# Nanobody swaps against an unannotated Actinomycetes protein

The target is an unannotated protein from Actinomycetes, or possibly one domain of it.

Target sequence: MSADSPLPADPSVRRVDITELDILLPACIDMFTSEVGVSPVSGGAGAGYRARIAELIRSGRAFARVDGGRVVFKAEVGTVTEGVCQIQGVWVAPELRGRGLAEPGMAAIVGLARESIAPVVSLYVNDFNTAARKTYAAVGFEQVGTFATVLF

Starting nanobody, numbered sequentially along the chain: QVQLQESGGGLVQAGGSLRLSCTTSGLKMSAIELSWFRQAPGEEREFVGAINGRDGSTDYADSVKGRFTISRDNAKNTFYLQMNSLKTEDTAVYYCAAKIVVPYYPKDNPPYWGQGTQVTVSS

This is the structural model for those sequences.
Amino acid sequence: MSADSPLPADPSVRRVDITELDILLPACIDMFTSEVGVSPVSGGAGAGYRARIAELIRSGRAFARVDGGRVVFKAEVGTVTEGVCQIQGVWVAPELRGRGLAEPGMAAIVGLARESIAPVVSLYVNDFNTAARKTYAAVGFEQVGTFATVLF
Amino acid sequence: QVQLQESGGGLVQAGGSLRLSCTTSGLKMSAIELSWFRQAPGEEREFVGAINGRDGSTDYADSVKGRFTISRDNAKNTFYLQMNSLKTEDTAVYYCAAKIVVPYYPKDNPPYWGQGTQVTVSS
């Protein structure tokens, strides 16, 4: 059953084009560094990481809102299996966090992924990330497991 | 930069207990799997156990199940290996190793290694 998010989707969130790789990459690096603690391009890993992001774009799995040549919200689809796709790498530009971009952005990603990738949309969130869990509940995600996939 | 430091090694009697620590810096604990390995002289490095930093799930080698426990303290950026009922065959250099396990990073990424700490179990 197809279900839209109960919140209005941000109409400025769209599929990223391959010519936009260089504006997407700083957001991806910032997100990775914040989640992991090291830059994904350190130690000579930059070419490999760039190629991985390019592949997400080419496969239609990278989505973003770009304001003034700068990514302000992004997410991607990583895993697709048996009619289910998984959203990952959700990121809001640090200076715009807490201003209500996340919920409309997630609603848009759900719609775009359902249109072009898979009819069921899931994501994984750490159980200690209470703010993210509240955002995802507001968007309409339902928890179906302990640390598990949140299905939409 | 990324640094793993083991501590807590030493000399202990058979049947005794010892707790090793692995202090991490430069990596978020929720983004890694932390593994313990050991290596006795002339032997290959042997897997001891692992903990997933995100969900706390653990896995152990059969030779240590029921005697060793891996845990973590997020506030201290530290993982622990609690070793109970120690045997002389547990004598080895113990290493911690961290591997990045976020879904958007290649699964075959090389681990970061600590420098090791000696554990000697005497009879």

All structures and binding outcomes here are computed predictions, not laboratory measurements.

## 1. D55G + Y104W

Binder D55 in CDR2 rests against target F147. In CDR3, Y104 contacts target M31, F32 and Q88 and hydrogen-bonds to E35 and, through its backbone, R52. The binder with D55G + Y104W is predicted to underperform the starting design, which remains the baseline. No reliable binding arrangement emerges, and either swap could be responsible.

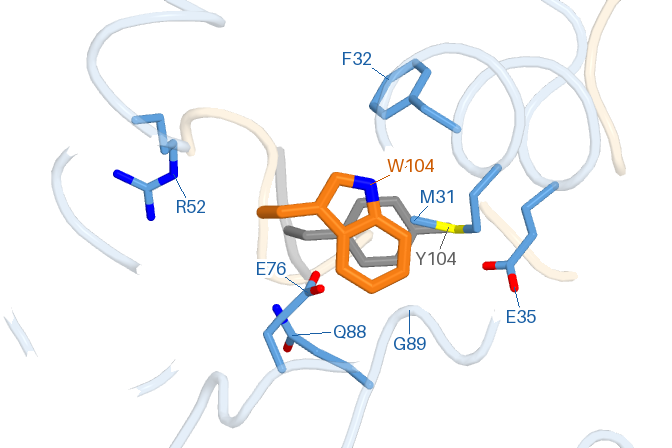
Y104W near target M31, F32, E35 and Q88, with the old side chain gray, the new one orange and target residues blue. Here and below, any dashes link polar atoms that lie close in one sampled model; the text goes by what most predictions agree on, which may be fewer bonds.

## 2. L27K + Y104F

Binder L27 in CDR1 lies against target V38, while Y104 hydrogen-bonds to target E35. With L27K + Y104F, predicted binding weakens. The variant's placement is uncertain. A charge beside valine or the loss of the tyrosine hydroxyl could each be costly.

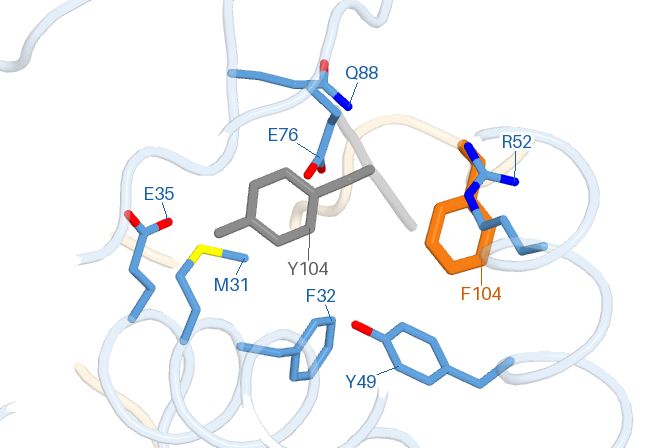
Y104F overlaid on the earlier design's pose, near target M31, F32, E35 and R52.

## 3. P103L + Y104W

Binder P103 in CDR3 only grazes target R52 and Q88, next to the Y104 ring on target M31 and F32. In silico, P103L + Y104W should lower affinity for the target. The new contacts cannot be assigned. Removing proline may loosen the loop, or tryptophan may be too bulky here.

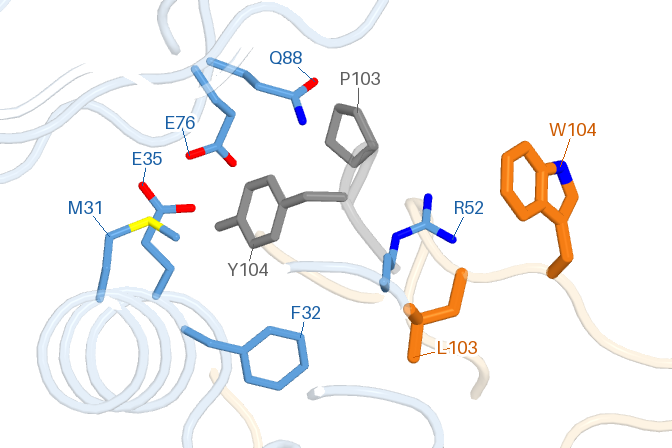
P103L + Y104W overlaid on the earlier design's pose, near target F32, R52 and Q88.

## 4. I100E

Binder I100 in CDR3 makes a nonpolar contact with target V36. I100E amounts to a predicted downgrade to binding, and the variant finds no dependable position. Valine offers a carboxylate neither a countercharge nor a hydrogen bond, so glutamate probably gives up water without compensation.

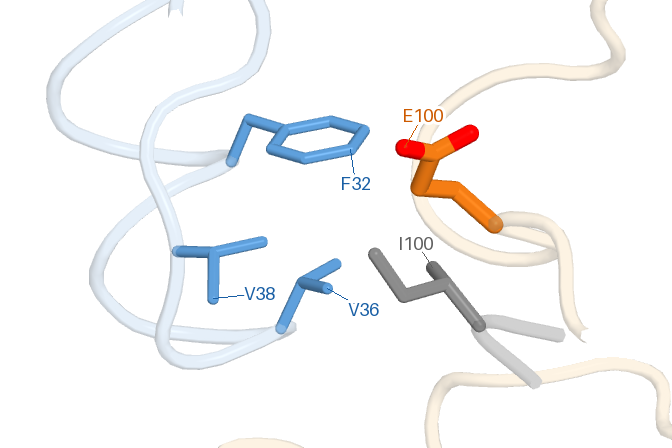
I100E with target F32, V36 and V38.

## 5. K28Y + Y104H

Binder K28 in CDR1 lies along target E35 and V36, hydrogen-bonding to the S34 backbone and pairing backbone to backbone with V36. Binder Y104 meets target M31, F32 and E35. Against the baseline, the K28Y + Y104H variant loses on predicted affinity. Its geometry is unresolved, although either swap could remove a useful hydrogen bond.

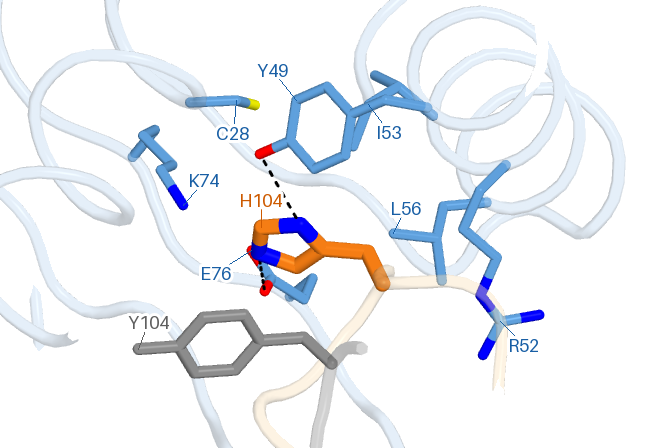
Y104H with target Y49, R52, I53, L56 and E76.

## 6. G26T + Y104N

Binder G26 in CDR1 just brushes target V36, G37 and V38, while Y104 sits against target M31, F32 and Q88. The G26T + Y104N change seems to help predicted binding, and it becomes the baseline.

T26 hydrogen-bonds to the backbone of target G37. N104 trades the tyrosine's contacts for hydrogen bonds to target R52 and E76, also leaning on R52, and binder K28 loses its bond to target S34. The new polar contacts may outweigh the losses, but neither swap can be credited alone.

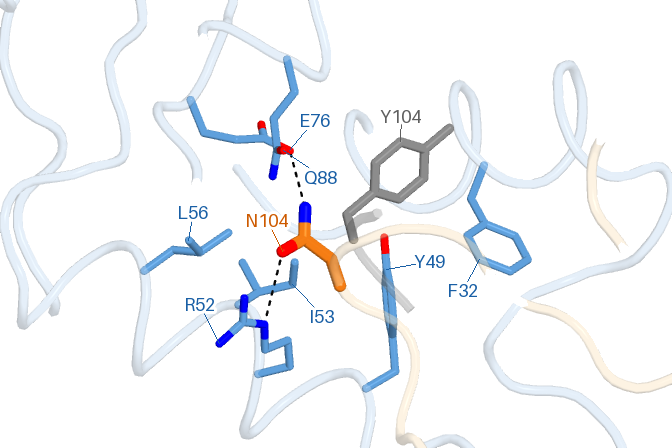
Y104N with target F32, R52, E76 and Q88.

## 7. N104L + P106D

Binder N104 bonds to target R52 and E76, while P106, also in CDR3, has no consistent partner. The binder with N104L + P106D is predicted to outbind the baseline, and both swaps carry forward.

L104 now rests on target L56, and D106 lightly touches target R52. Leucine plausibly suits the nonpolar part of this helix, while aspartate brings a complementary charge near the arginine.

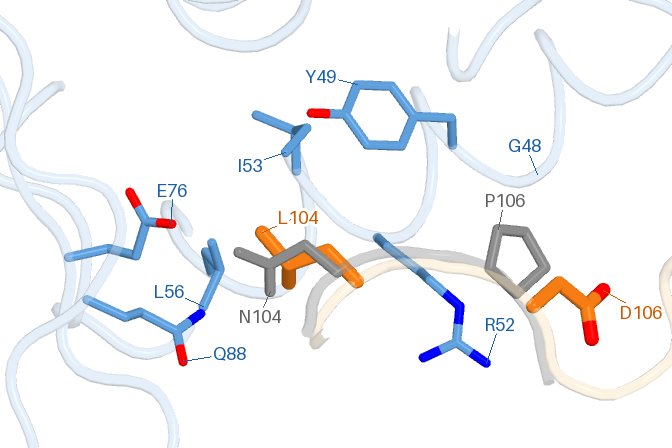
N104L + P106D with target R52, I53, L56 and E76.

## 8. L27I + Y105R

Binder L27 contacts target V38, and Y105 in CDR3 lies against target F32. With L27I + Y105R, predicted binding weakens sharply. No trustworthy arrangement results. Replacing an aromatic contact with a charged side chain is the more drastic swap and the likelier cause, though L27I may contribute.

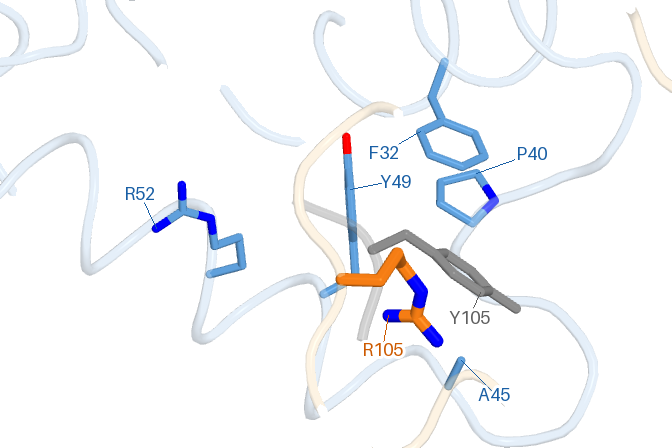
Y105R with target F32, P40, Y49 and R52.

## 9. R54S

Binder R54 in CDR2 leans on target Y124. In silico, R54S should not appreciably alter affinity for the target, and the baseline keeps arginine. S54 hardly reaches Y124, while binder D106 settles against target R52. Either the original contact adds little, or the gain elsewhere offsets its loss.

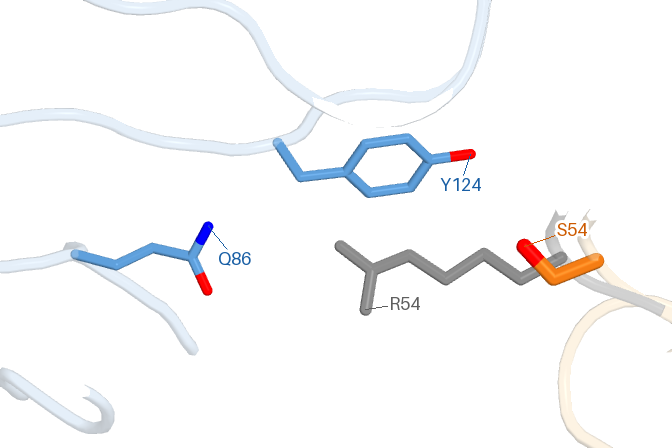
R54S with target Q86 and Y124.

## 10. R54N

The same binder arginine, resting on target Y124, becomes asparagine. R54N counts as a downgrade to predicted binding. N54 forms a hydrogen bond to Y124, so the contacts do not explain why it fares worse than serine. An added hydrogen bond need not be a net gain.

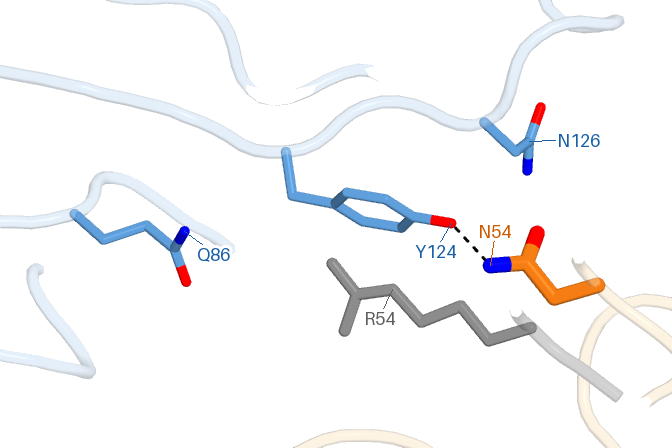
R54N with target Q86, Y124 and N126.

## 11. V102Y

Binder V102 in CDR3 touches target F32 and V36. Against the baseline, the V102Y variant wins on predicted affinity and is carried forward.

Y102 keeps both contacts, extends along target E35 and hydrogen-bonds to it. In CDR1, K28 regains its bond to target S34, while T26 loses its bond to target G37. The ring probably covers more of the helix while supplying a partner for E35, as binder Y104 does in the starting design.

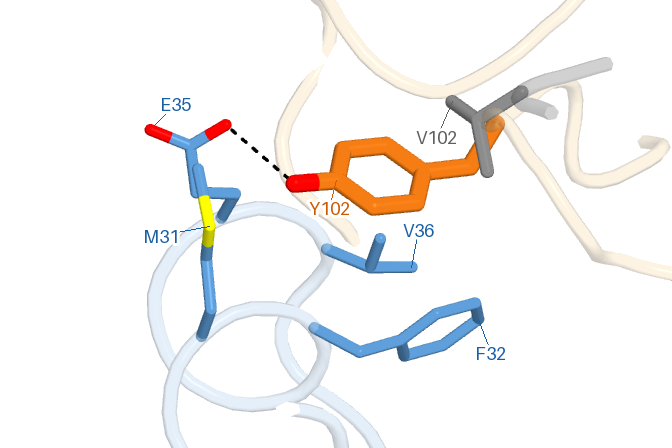
V102Y with target M31, F32, E35 and V36.

## 12. L27V + R54Q

Binder L27 and R54 contact target V38 and Y124, respectively. The L27V + R54Q change seems to hurt predicted binding. V27 touches target V36 instead of V38, and Q54 stays on Y124. The shorter valine may fit the target loop less well, but an effect of glutamine cannot be excluded.

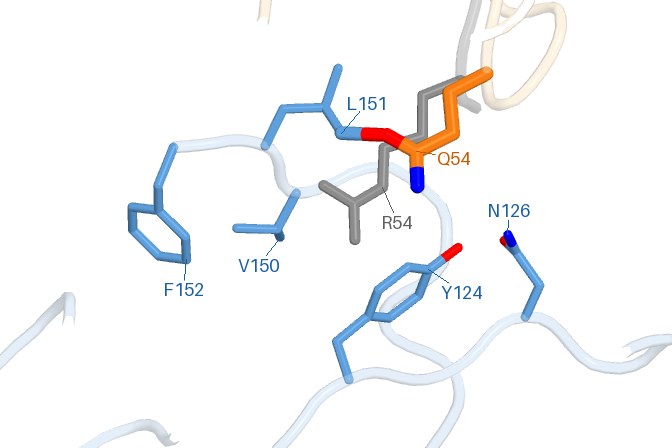
R54Q with target Y124 and N126.

## 13. L27Y + L104N

Binder L27 meets target V38, and L104 sits on target I53 and L56 in this baseline. The binder with L27Y + L104N is expected to underperform the baseline. Y27 retains the V38 contact, while N104 touches I53 and hydrogen-bonds to target E76 but leaves L56. As in trial 7, nonpolar contact with L56 may be worth more than the polar bond, although both comparisons include another swap.

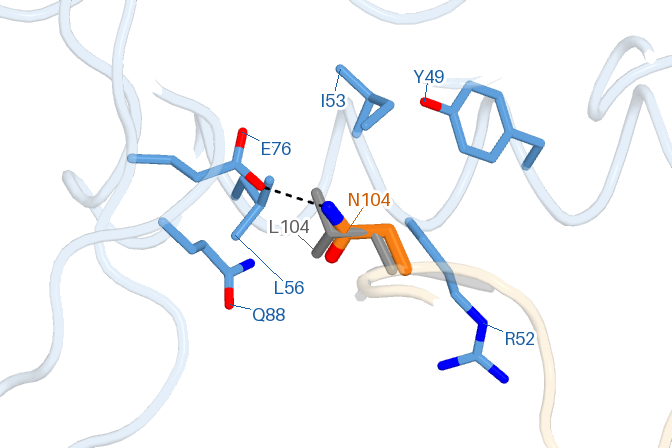
L104N with target I53, L56 and E76.

## 14. Y102V + L104W

Binder Y102 spans target F32, E35 and V36, and L104 contacts target I53 and L56. With Y102V + L104W, modelled binding weakens greatly.

V102 keeps only V36, and W104 moves to target M31, F32 and Q88. Binder P103 loses target Q88, and the CDR1 hydrogen-bond changes of trial 11 reverse. Undoing V102Y probably explains part of the drop, and leaving I53 and L56 may add to it.

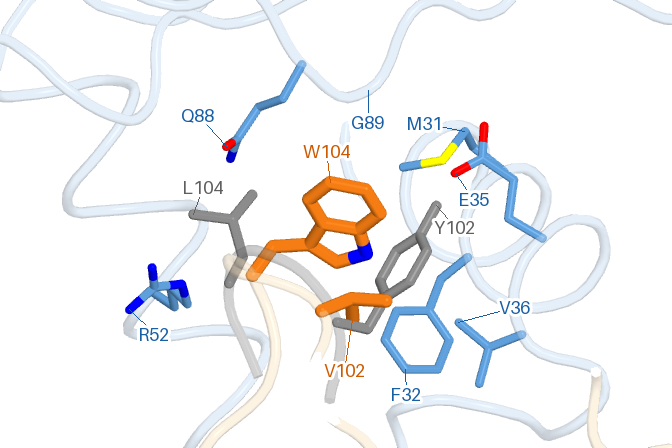
Y102V + L104W with target M31, F32, E35, V36 and Q88.

## 15. P103L + Y112M

Binder P103 rests on target Q88, and Y112 at the end of CDR3 skims target V38. In silico, P103L + Y112M should lower affinity substantially. L103 still contacts Q88, while M112 has no stable partner. These small contact changes do not explain so large a loss; proline or tyrosine may instead help shape the loop.

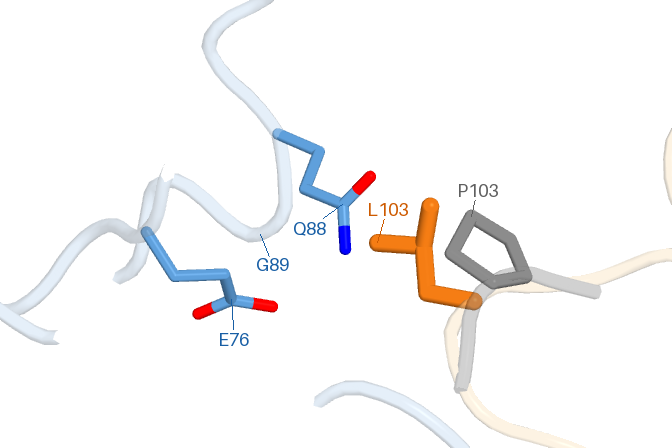
P103L with target E76, Q88 and G89.

## 16. K28L + L104F

Binder K28 engages target S34, E35 and V36, while L104 lies on target I53 and L56. K28L + L104F amounts to a large downgrade to predicted binding. The variant cannot be placed reliably. Leucine offers no side-chain hydrogen bond to S34, and phenylalanine may fit the helix poorly, but the effects are not separated.

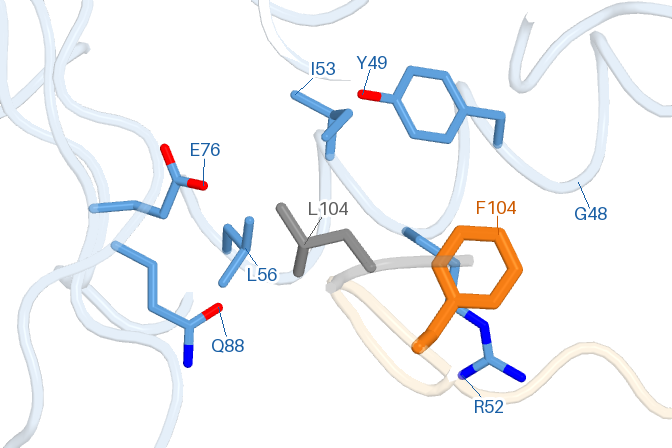
L104F with target Y49, R52, I53 and L56.

## Final design and what the predictions favor

The best design comes from trial 11 and carries G26T + V102Y + Y104L + P106D. Its predicted binding is far better than that of the starting nanobody, with moderate confidence in the interface.

Final sequence: QVQLQESGGGLVQAGGSLRLSCTTSTLKMSAIELSWFRQAPGEEREFVGAINGRDGSTDYADSVKGRFTISRDNAKNTFYLQMNSLKTEDTAVYYCAAKIVYPLYDKDNPPYWGQGTQVTVSS

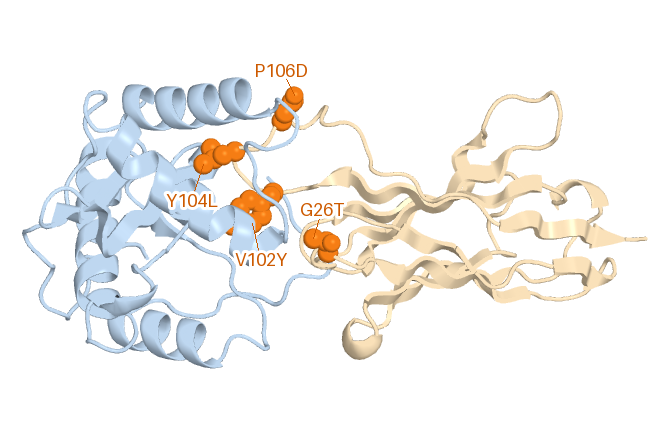
The final complex, with the target pale blue, the binder pale orange and side chains that differ from the start as orange spheres.

The predictions favor a CDR3 that covers the target's helices with nonpolar surface and meets the neighboring charges. The clearest preference, isolated by a single swap, is tyrosine over valine at binder position 102, against target F32, E35 and V36. Paired swaps support leucine at 104, against target I53 and L56, and aspartate at 106, which forms a salt bridge with target R52 in the final model.

They also favor keeping nonpolar I100 on target V36, P103 beside target Q88 and aromatic Y105 on target F32 and P40. In CDR1, the preferred residues are L27 on target V38 and K28 as a hydrogen-bond donor to the target backbone. Among these, only I100 is tested alone, and the contribution of binder T26 is uncertain. Binder position 54 tolerates serine but fares worse with asparagine.

The predictions argue against an acidic residue at binder position 100. Less directly, they disfavor positive charge at 27 or 105, replacing K28 or P103, and aromatic rings at 104.